Scientist: An arginine on a target helix meets a tyrosine, a glutamate and a glutamine from the starting nanobody. The target is a disease resistance R13L4/SHOC-2-like LRR domain-containing protein from Mesangiospermae.

Its sequence is: MGCCTSRSSDSPASRVTRWRSTGIVALRDARLKVVPNEVLQVGNSLRTLDLTNNKIVEIPQEIGKIVNMQRLVLAGNLIEIIPADIGYLRNLKILTLDRNRITILPEELGSLSNLQQLTISQNSLLCLPKSVGDLRNMLLLNVSDNKLNAFPESIGGCNSLEELQANASPRPTERLQGSSEHITARQSNLNGPVPANGWIRGI

The nanobody starts as: QVQLQESGGGLVQAGGSLRLSCAASGSNILFWNWGWYRQAPGKQREFVAISYDDEPLDAGSVKGRFTISRDNAKNTVYLQMNSLEPEDTAVYYCNVEGEAGQYWGQGTQVTVSA

Structure prediction before any mutation:
């Protein structure tokens, strides 16, 4: 009898209990069309939610109730709209939205005062919200492969920014306040000479 | 089918060390979450340590005495257990999570004598 076959007895309740103990939910490549209710049931113990490479279209407003979340990874989905409730995630340090269908971000993004890394490459962003300058702890911003024409002038408020990736983005018109030579060196992600435009001035 | 082979359990004196291993085999399956759990007699299974995308996290109950690590080339996760105490006596289970779902090992007994 199948002596080498591992067994799973993981019921929905057992799964939630396990997730509460670790604080980590990872459901990658699971063909999810929605955020499962079980994820929301984990509650305040949830620190990392990773739903990479699913078919999620909509992020529920209830995401904003998971106030202890530190990492939210939604790369490789079908998301068009980020709810304003994202702004309640005051402990969030990492937000990964690469490879979605996002065109704009809510102004409430600026409320993510602890955010250190924001990646939104390969979307359809037309602009960044004015509030992006309120992200004073942000170290990395990646907006490569979008439809940006310019950065808002407020981008200069990102005083901690060490790396800005904007390959194939239009020339930014903003200056980075508090930027150091680290930002210039970290722009090595850009192919070839960077236009003298905002990238040179933005550092 | 995923198969998990746990090893390294046994009897050890208090203060001693053991290293548990859990090797995953089967079809080409990508795993991103590897963990160790334990269950003492009469108690519920509890989290000990996990490795999520090579970022280790251990439970407060083991307070840095146990170290999880993994070798992705061998599809193997390890639990280095130091400064063992009789309270660490339990069946230790390997758990992996990946594309094909979640899998549990059969468990390996660790017994710590005074």
């Amino acid at each position: 009898m199948g002596c080498c076959t591992s067994r799973s007895s993981d019921s929905p309740a057992s799964r939630v209990t396990r997730w509460r103990s670790t604080g980590i939910v990872a459901l990658r490549d699971a063909r999810l069309k929605v955020v499962p209710n079980e994820v929301l049931q984990v509650g305040n113990s949830l620190r990392t939610l990773d739903l990479t490479n699913n078919k999620i279209v909509e992020i529920p407003q209830e995401i904003g109730k998971i106030v202890n979340m530190q990492r939210l990874v939604l790369a490789g989905n079908l998301i068009e709209i980020i709810p304003a409730d994202i702004g309640y995630l005051r402990n969030l340090k990492i937000l990964t939205l690469d490879r979605n269908r996002i065109t704009i971000l809510p102004e409430e993004l600026g409320s993510l005062s602890n955010l250190q890394q924001l990646t939104i490459s390969q979307n359809s962003l037309l602009c960044l919200p004015k509030s992006v300058g309120d992200l004073r702890n942000m170290l990395l911003l990646n907006v490569s492969d979008n439809k940006l024409n310019a950065f808002p002038e407020s981008i200069g408020g990102c005083n901690s920014l060490e790396e800005l990736q904007a390959n194939a983005s239009p020339r930014p018109t903003e200056r980075l306040q508090g930027s150091s030579e680290h930002i210039t060196a970290r722009q090595s992600n850009l192919n070839g000479p960077v236009p003298a435009n905002g990238w040179i001035r933005g550092i | 089918q995923v198969q998990l082979q746990e090893s390294g359990g046994g009897l050890v004196q208090a203060g001693g060390s053991l290293r548990l291993s859990c090797a995953a085999s089967g079809s080409n399956i990508l795993f991103w979450n590897w963990g160790w759990y334990r269950q003492a007699p009469g108690k519920q299974r509890e989290f000990v340590a996990i490795s999520y995308d090579d970022e280790p996290l251990d439970a407060g109950s083991v307070k840095g005495r146990f170290t999880i690590s993994r070798d992705n080339a061998k599809n193997t996760v390890y639990l280095q257990m130091n400064s063992l105490e009789p309270e660490d006596t339990a069946v230790y289970y390997c758990n992996v999570e990946g594309e094909a779902g979640q899998y549990w090992g059969q468990g390996t007994q660790v017994t710590v004598s005074a």

Colleague: That is target Arg18, counting sequentially along each chain, without antibody numbering. All structures and binding outcomes here are computed, not measured. Each step alters the incumbent, the best binder so far.

Scientist: Up, down or flat: how does p.Gln102Ala affect binding?

Colleague: Up, in the prediction, so it becomes the incumbent. In the binder's CDR3, glutamine hydrogen-bonds to target Asp10 and Arg18, whereas alanine offers just a backbone bond to Asp10. These contacts don't explain the gain.

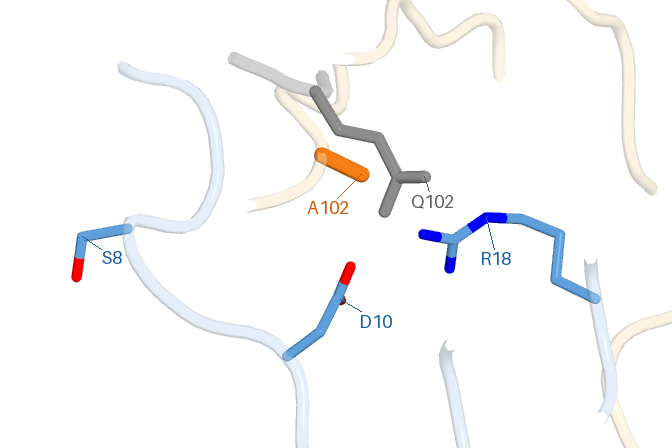
Here p.Gln102Ala appears with the old side chain gray, the new orange, and target Ser8, Asp10 and Arg18 blue. Only one of the repeated predictions is pictured each time, with dashes for its possible hydrogen bonds; only those that persist from model to model count as bonds in the text.

Scientist: Should I expect p.Ile50Pro with p.Glu55Arg to boost binding?

Colleague: No, expect a steep decline. In the incumbent's CDR2, Ile50 rests against target Thr22 and Ile24, and Glu55 pairs with target Arg71. The variant cannot be placed reliably. Proline may distort the strand, and arginine may repel Arg71.

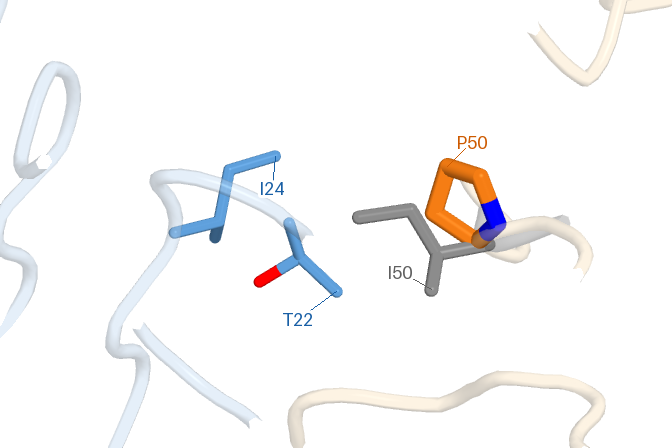
The p.Ile50Pro substitution is overlaid on the earlier pose beside target Thr22 and Ile24.

Scientist: Your verdict on p.Ala100Leu with p.Gly101Thr: tighter, looser or the same?

Colleague: Tighter, as modelled, and both carry forward. Ala100 only grazes target Ser8, while leucine lies against target Arg15 and Leu27 and bonds to Arg15 through its backbone. Position 101 stays peripheral. Added nonpolar contact plausibly outweighs binder Trp32 leaving target Arg28.

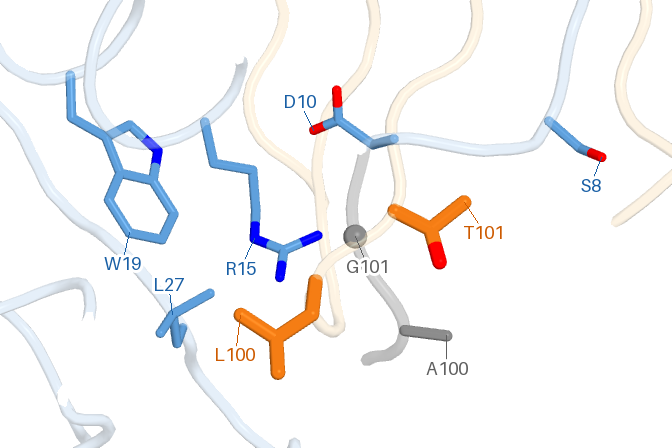
Target Ser8, Asp10, Arg15, Trp19 and Leu27 appear with p.Ala100Leu and p.Gly101Thr.

Scientist: Is binding worse or better with p.Asp53Leu and p.Glu55Ile?

Colleague: Better, by prediction, and both are kept. Leucine settles against target Arg28, which aspartate hardly reaches in the incumbent. Isoleucine gives up the salt bridge to target Arg71 without finding a lasting partner. Arginine's hydrocarbon stem may suit leucine, though neither substitution is tested alone.

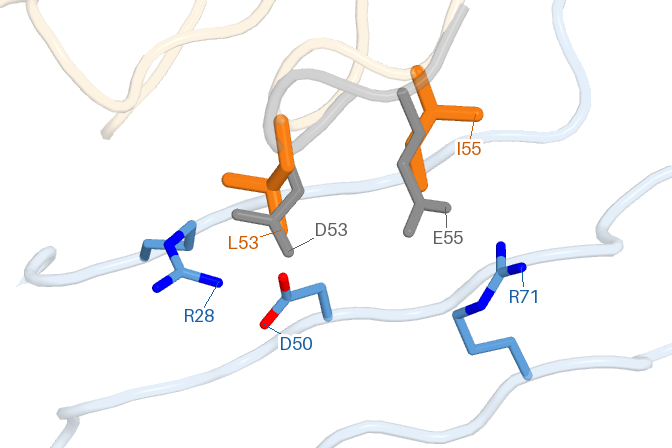
Target Arg28, Asp50 and Arg71 appear with p.Asp53Leu and p.Glu55Ile.

Scientist: After p.Leu30Glu, p.Asn33Pro and p.Pro56Thr, does the nanobody bind more or less avidly?

Colleague: More avidly, the prediction suggests, so all three stay. In CDR1, proline sits against target Ala26, which asparagine merely skims. Positions 30 and 56 remain off the interface. Binder Asp54 now forms a salt bridge with target Arg71, and binder Ile55 meets target Thr48 and Arg71, so the benefit may be partly indirect.

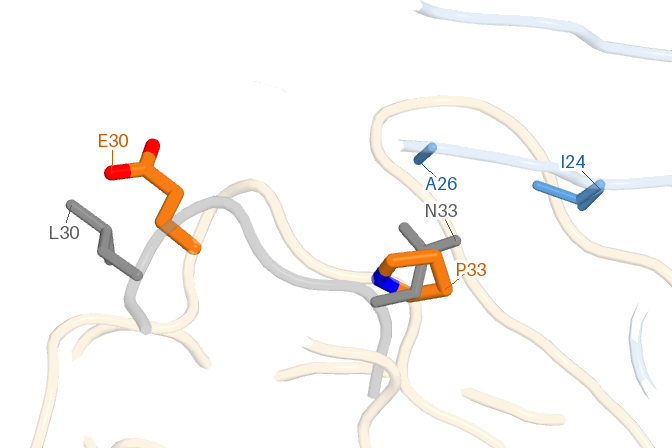
Target Ile24 and Ala26 appear with p.Asn33Pro and p.Leu30Glu.

Scientist: Are p.Leu100Gln and p.Ala102Gln likely to make it stickier?

Colleague: No, it is predicted to be less sticky. Gln102 regains hydrogen bonds to target Asp10 and Arg18, but Gln100 loses leucine's hold on target Arg15, Trp19 and Leu27. That patch probably prefers a nonpolar partner.

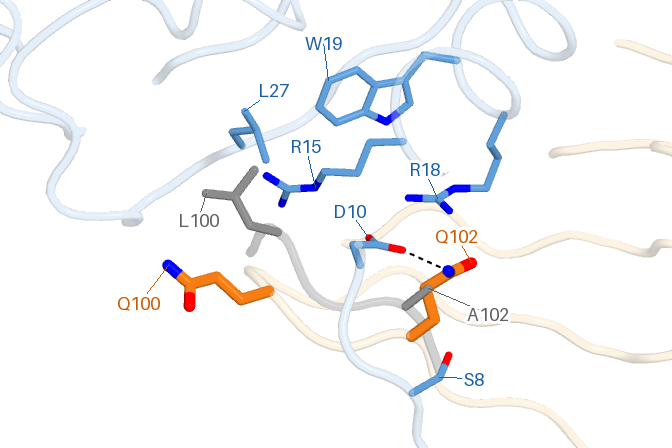
Target Ser8, Asp10, Arg15, Arg18, Trp19 and Leu27 appear with p.Ala102Gln and p.Leu100Gln.

Scientist: Up, down or flat for p.Ile55Trp with p.Ala102Gln?

Colleague: Down, as computed. Tryptophan covers target Thr48 and Arg71 as isoleucine does, but binder Asp54 loses its salt bridge. Gln102 again bonds to target Asp10 and Arg18, so extra hydrogen bonds need not improve a design.

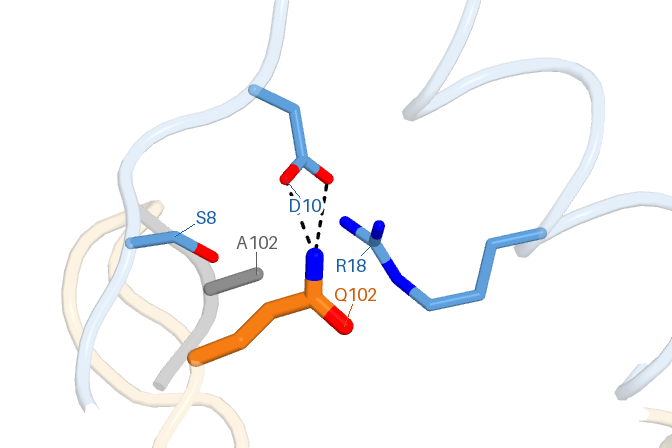
The p.Ala102Gln substitution is shown with target Ser8, Asp10 and Arg18.

Scientist: Should I expect a boost from p.Thr101Ser with p.Tyr103Pro?

Colleague: No, expect a large decline. Serine, like threonine, makes only glancing contact. Proline loses tyrosine's contact with target Arg7, and the binder shifts, perhaps because the ring is gone or the backbone is constrained.

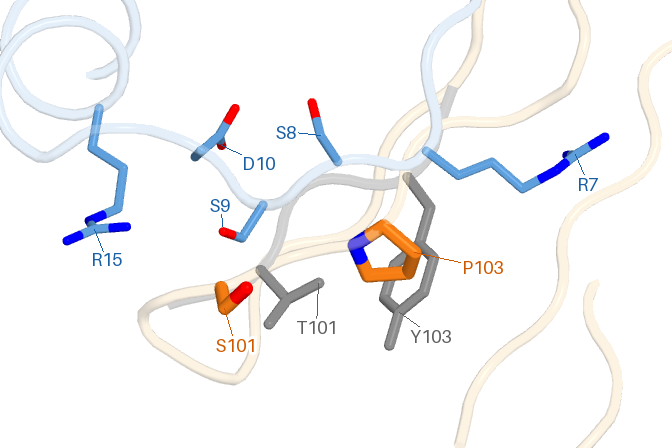
Target Arg7, Ser8, Ser9, Asp10 and Arg15 appear with p.Thr101Ser and p.Tyr103Pro.

Scientist: Tighter, looser or the same with p.Thr101Asp and p.Ala102Gln?

Colleague: Looser, in the model. Aspartate adds a salt bridge to target Arg7 and a hydrogen bond to target Ser9, and Gln102 makes its familiar bonds. However, binder Leu100 loses its backbone bond to target Arg15, and binder Trp104 leaves target Arg18. Those losses may outweigh the new polar contacts.

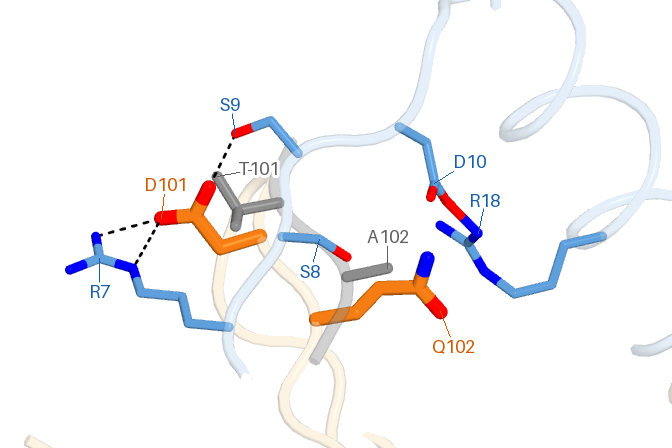
Target Arg7, Ser8, Ser9, Asp10 and Arg18 appear with p.Ala102Gln and p.Thr101Asp.

Scientist: Is binding worse or better with p.Phe31Leu, p.Tyr52Phe and p.Ala102Asp?

Colleague: Far worse, by prediction. Leu31 largely loses phenylalanine's contact with target Arg28. Phe52 preserves the packing but lacks the hydroxyl that bonds to target Asp50. Asp102 pairs with target Arg18 at the expense of binder Glu97, and sits near the like-charged target Asp10. Any of these could contribute.

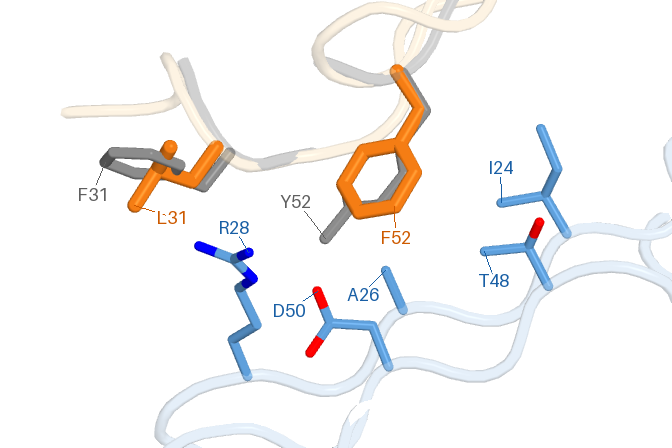
Target Ile24, Ala26, Arg28, Thr48 and Asp50 appear with p.Tyr52Phe and p.Phe31Leu.

Scientist: After p.Tyr52Asn and p.Ile55Trp, does it bind more or less avidly?

Colleague: Far less avidly, the model suggests, and no dependable arrangement emerges. Asparagine probably cannot replace tyrosine's ring across target Ile24, Ala26 and Asp50, though tryptophan's bulk near target Thr48 and Arg71 may also matter.

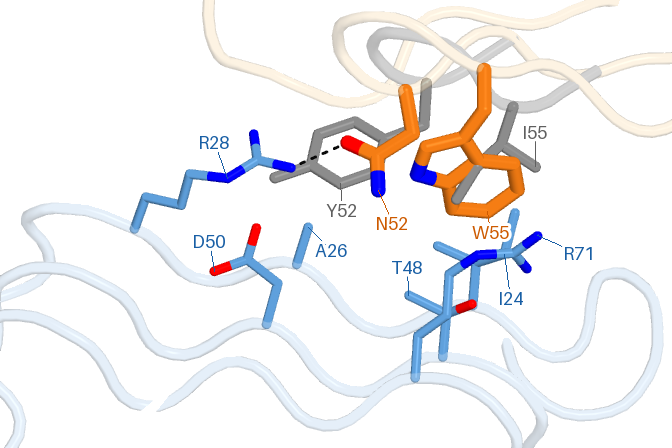
Target Ile24, Ala26, Arg28, Thr48, Asp50 and Arg71 appear with p.Tyr52Asn and p.Ile55Trp.

Scientist: Are p.Pro33Leu, p.Leu57Asn and p.Ala102Leu likely to make it stickier?

Colleague: No, predicted binding is about unchanged, so the incumbent stays. Leu33 reaches target Ile24 as well as Ala26, Asn57 trades packing against target Thr22 for a bond to its backbone, and Leu102 leans on target Asp10 and Arg18. Losses elsewhere, including binder Trp104's contact with Arg18, may cancel the gains.

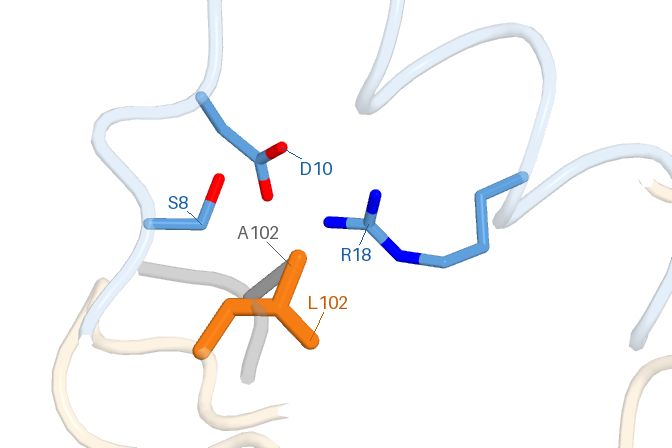
The p.Ala102Leu substitution is shown with target Ser8, Asp10 and Arg18.

Scientist: Up, down or flat for p.Phe31Tyr, p.Pro33Tyr and p.Ile55Thr?

Colleague: Sharply down, as computed. Tyr31 still meets target Arg28, Tyr33 exchanges target Ala26 for Thr22 and Ile24, and Thr55 replaces isoleucine's packing with a hydrogen bond to target Arg71. An aromatic at 33 may fit poorly, but the contacts don't explain so large a drop.

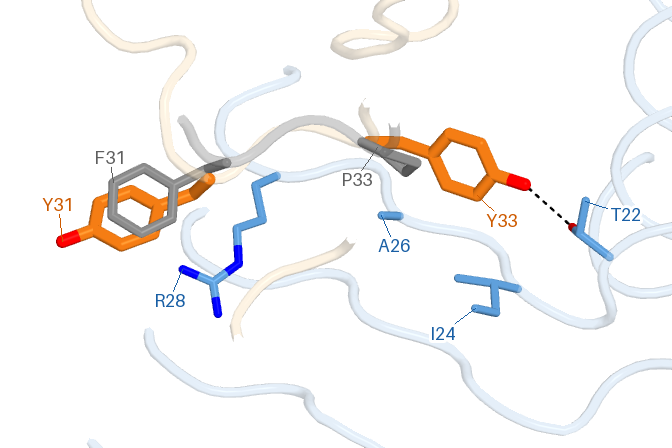
Target Thr22, Ile24, Ala26 and Arg28 appear with p.Pro33Tyr and p.Phe31Tyr.

Scientist: Should I expect p.Phe31Trp with p.Pro33Phe to boost binding?

Colleague: No, expect a severe decline. Trp31 scarcely reaches target Arg28, Phe33 meets target Ile24 instead of Ala26, and binder Ile50 leaves target Thr22. The larger rings may disturb the fit against this strand.

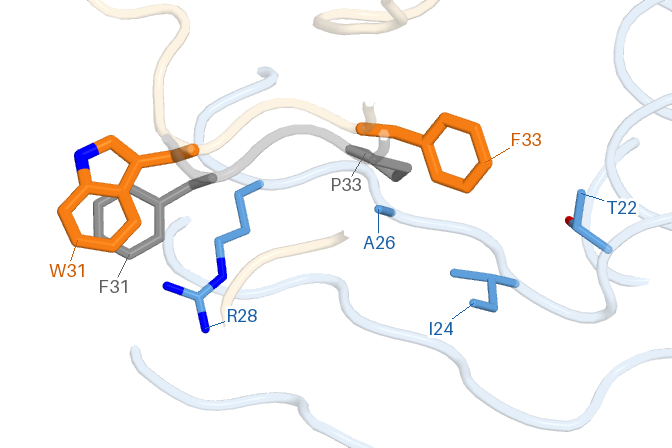
Target Thr22, Ile24, Ala26 and Arg28 appear with p.Pro33Phe and p.Phe31Trp.

Scientist: Your verdict on p.Tyr103Gly: tighter, looser or the same?

Colleague: Much looser, as modelled. Contact with target Arg7 disappears and the binder shifts, as it does with proline here. This substitution comes alone, and since flexible glycine and rigid proline behave alike, the missing tyrosine side chain is the likely cause.

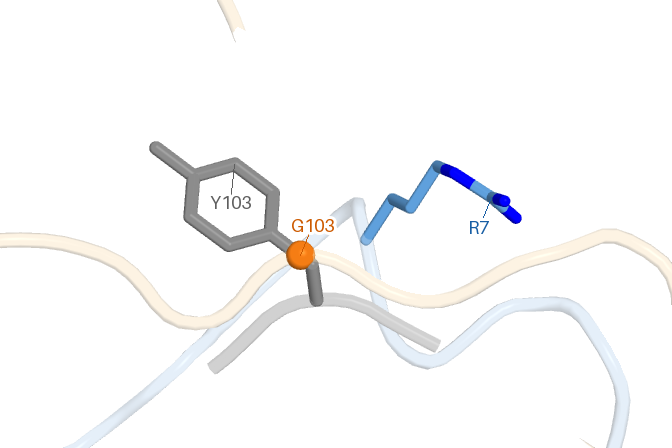
The p.Tyr103Gly substitution is shown with target Arg7.

Scientist: Is binding worse or better with p.Tyr52Glu and p.Ala102Tyr?

Colleague: Far worse, by prediction, with no trustworthy placement. Glutamate removes the ring and would bring negative charge toward target Asp50, while tyrosine at 102 might crowd target Asp10 and Arg18. Their effects cannot be separated.

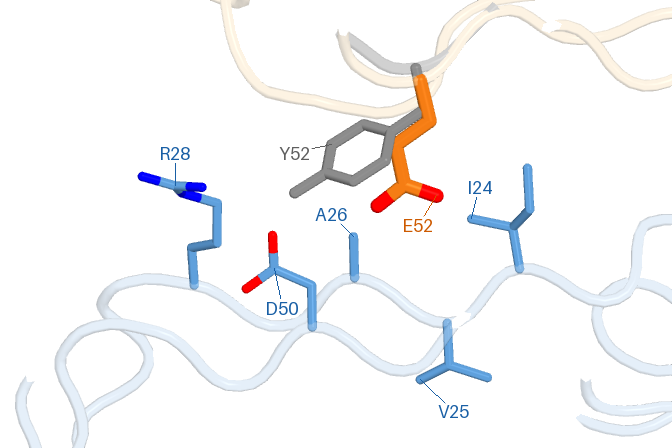
The p.Tyr52Glu substitution is overlaid on the earlier pose beside target Ile24, Val25, Ala26, Arg28 and Asp50.

Scientist: After p.Trp34Val and p.Leu57Val, does it bind more or less avidly?

Colleague: More avidly, the prediction suggests, and both are kept. Position 34 has no lasting target contact either way, and Val57 touches target Thr22 more lightly than leucine does. Elsewhere, binder Val2, Glu97 and Ala102 gain contacts with target Ser6, Trp19 and Asp10, respectively, so the effect may be indirect.

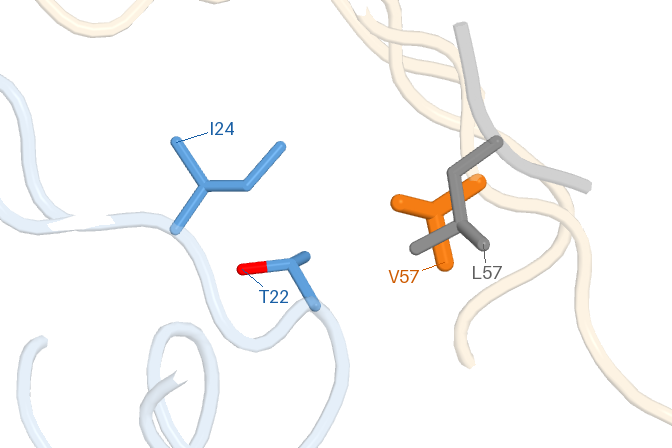
The p.Leu57Val substitution is shown with target Thr22 and Ile24.

Scientist: Which design is best overall?

Colleague: This last incumbent, predicted to bind far better than the start, with a confidently modelled interface. It carries p.Leu30Glu, p.Asn33Pro, p.Trp34Val, p.Asp53Leu, p.Glu55Ile, p.Pro56Thr, p.Leu57Val, p.Ala100Leu, p.Gly101Thr and p.Gln102Ala.

Its sequence is: QVQLQESGGGLVQAGGSLRLSCAASGSNIEFWPVGWYRQAPGKQREFVAISYLDITVDAGSVKGRFTISRDNAKNTVYLQMNSLEPEDTAVYYCNVEGELTAYWGQGTQVTVSA

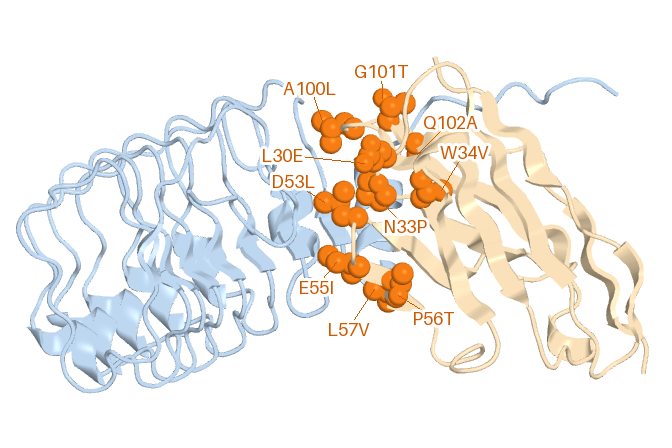
The final complex shows the target pale blue, the binder pale orange and the changed side chains as orange spheres.

Scientist: So what does this target want from a binder?

Colleague: The predictions favor tyrosine at binder position 103, along the target's N-terminal loop, and alanine over glutamine at 102. Single substitutions support both.

Combined substitutions point to Tyr52, its ring on target Ile24 and Ala26 and its hydroxyl at target Asp50. They also favor nonpolar side chains: Phe31 and Leu53 near target Arg28, compact Pro33 at target Ala26, Ile55 at target Thr48 and Arg71, and Leu100 at target Arg15 and Leu27. Binder Asp54 and Glu97 supply negative charges for target Arg71 and Arg18.

The predictions discourage replacing either tyrosine, aromatics at 33, proline at 50, and adding polar contacts around 100 to 102 at the cost of existing packing.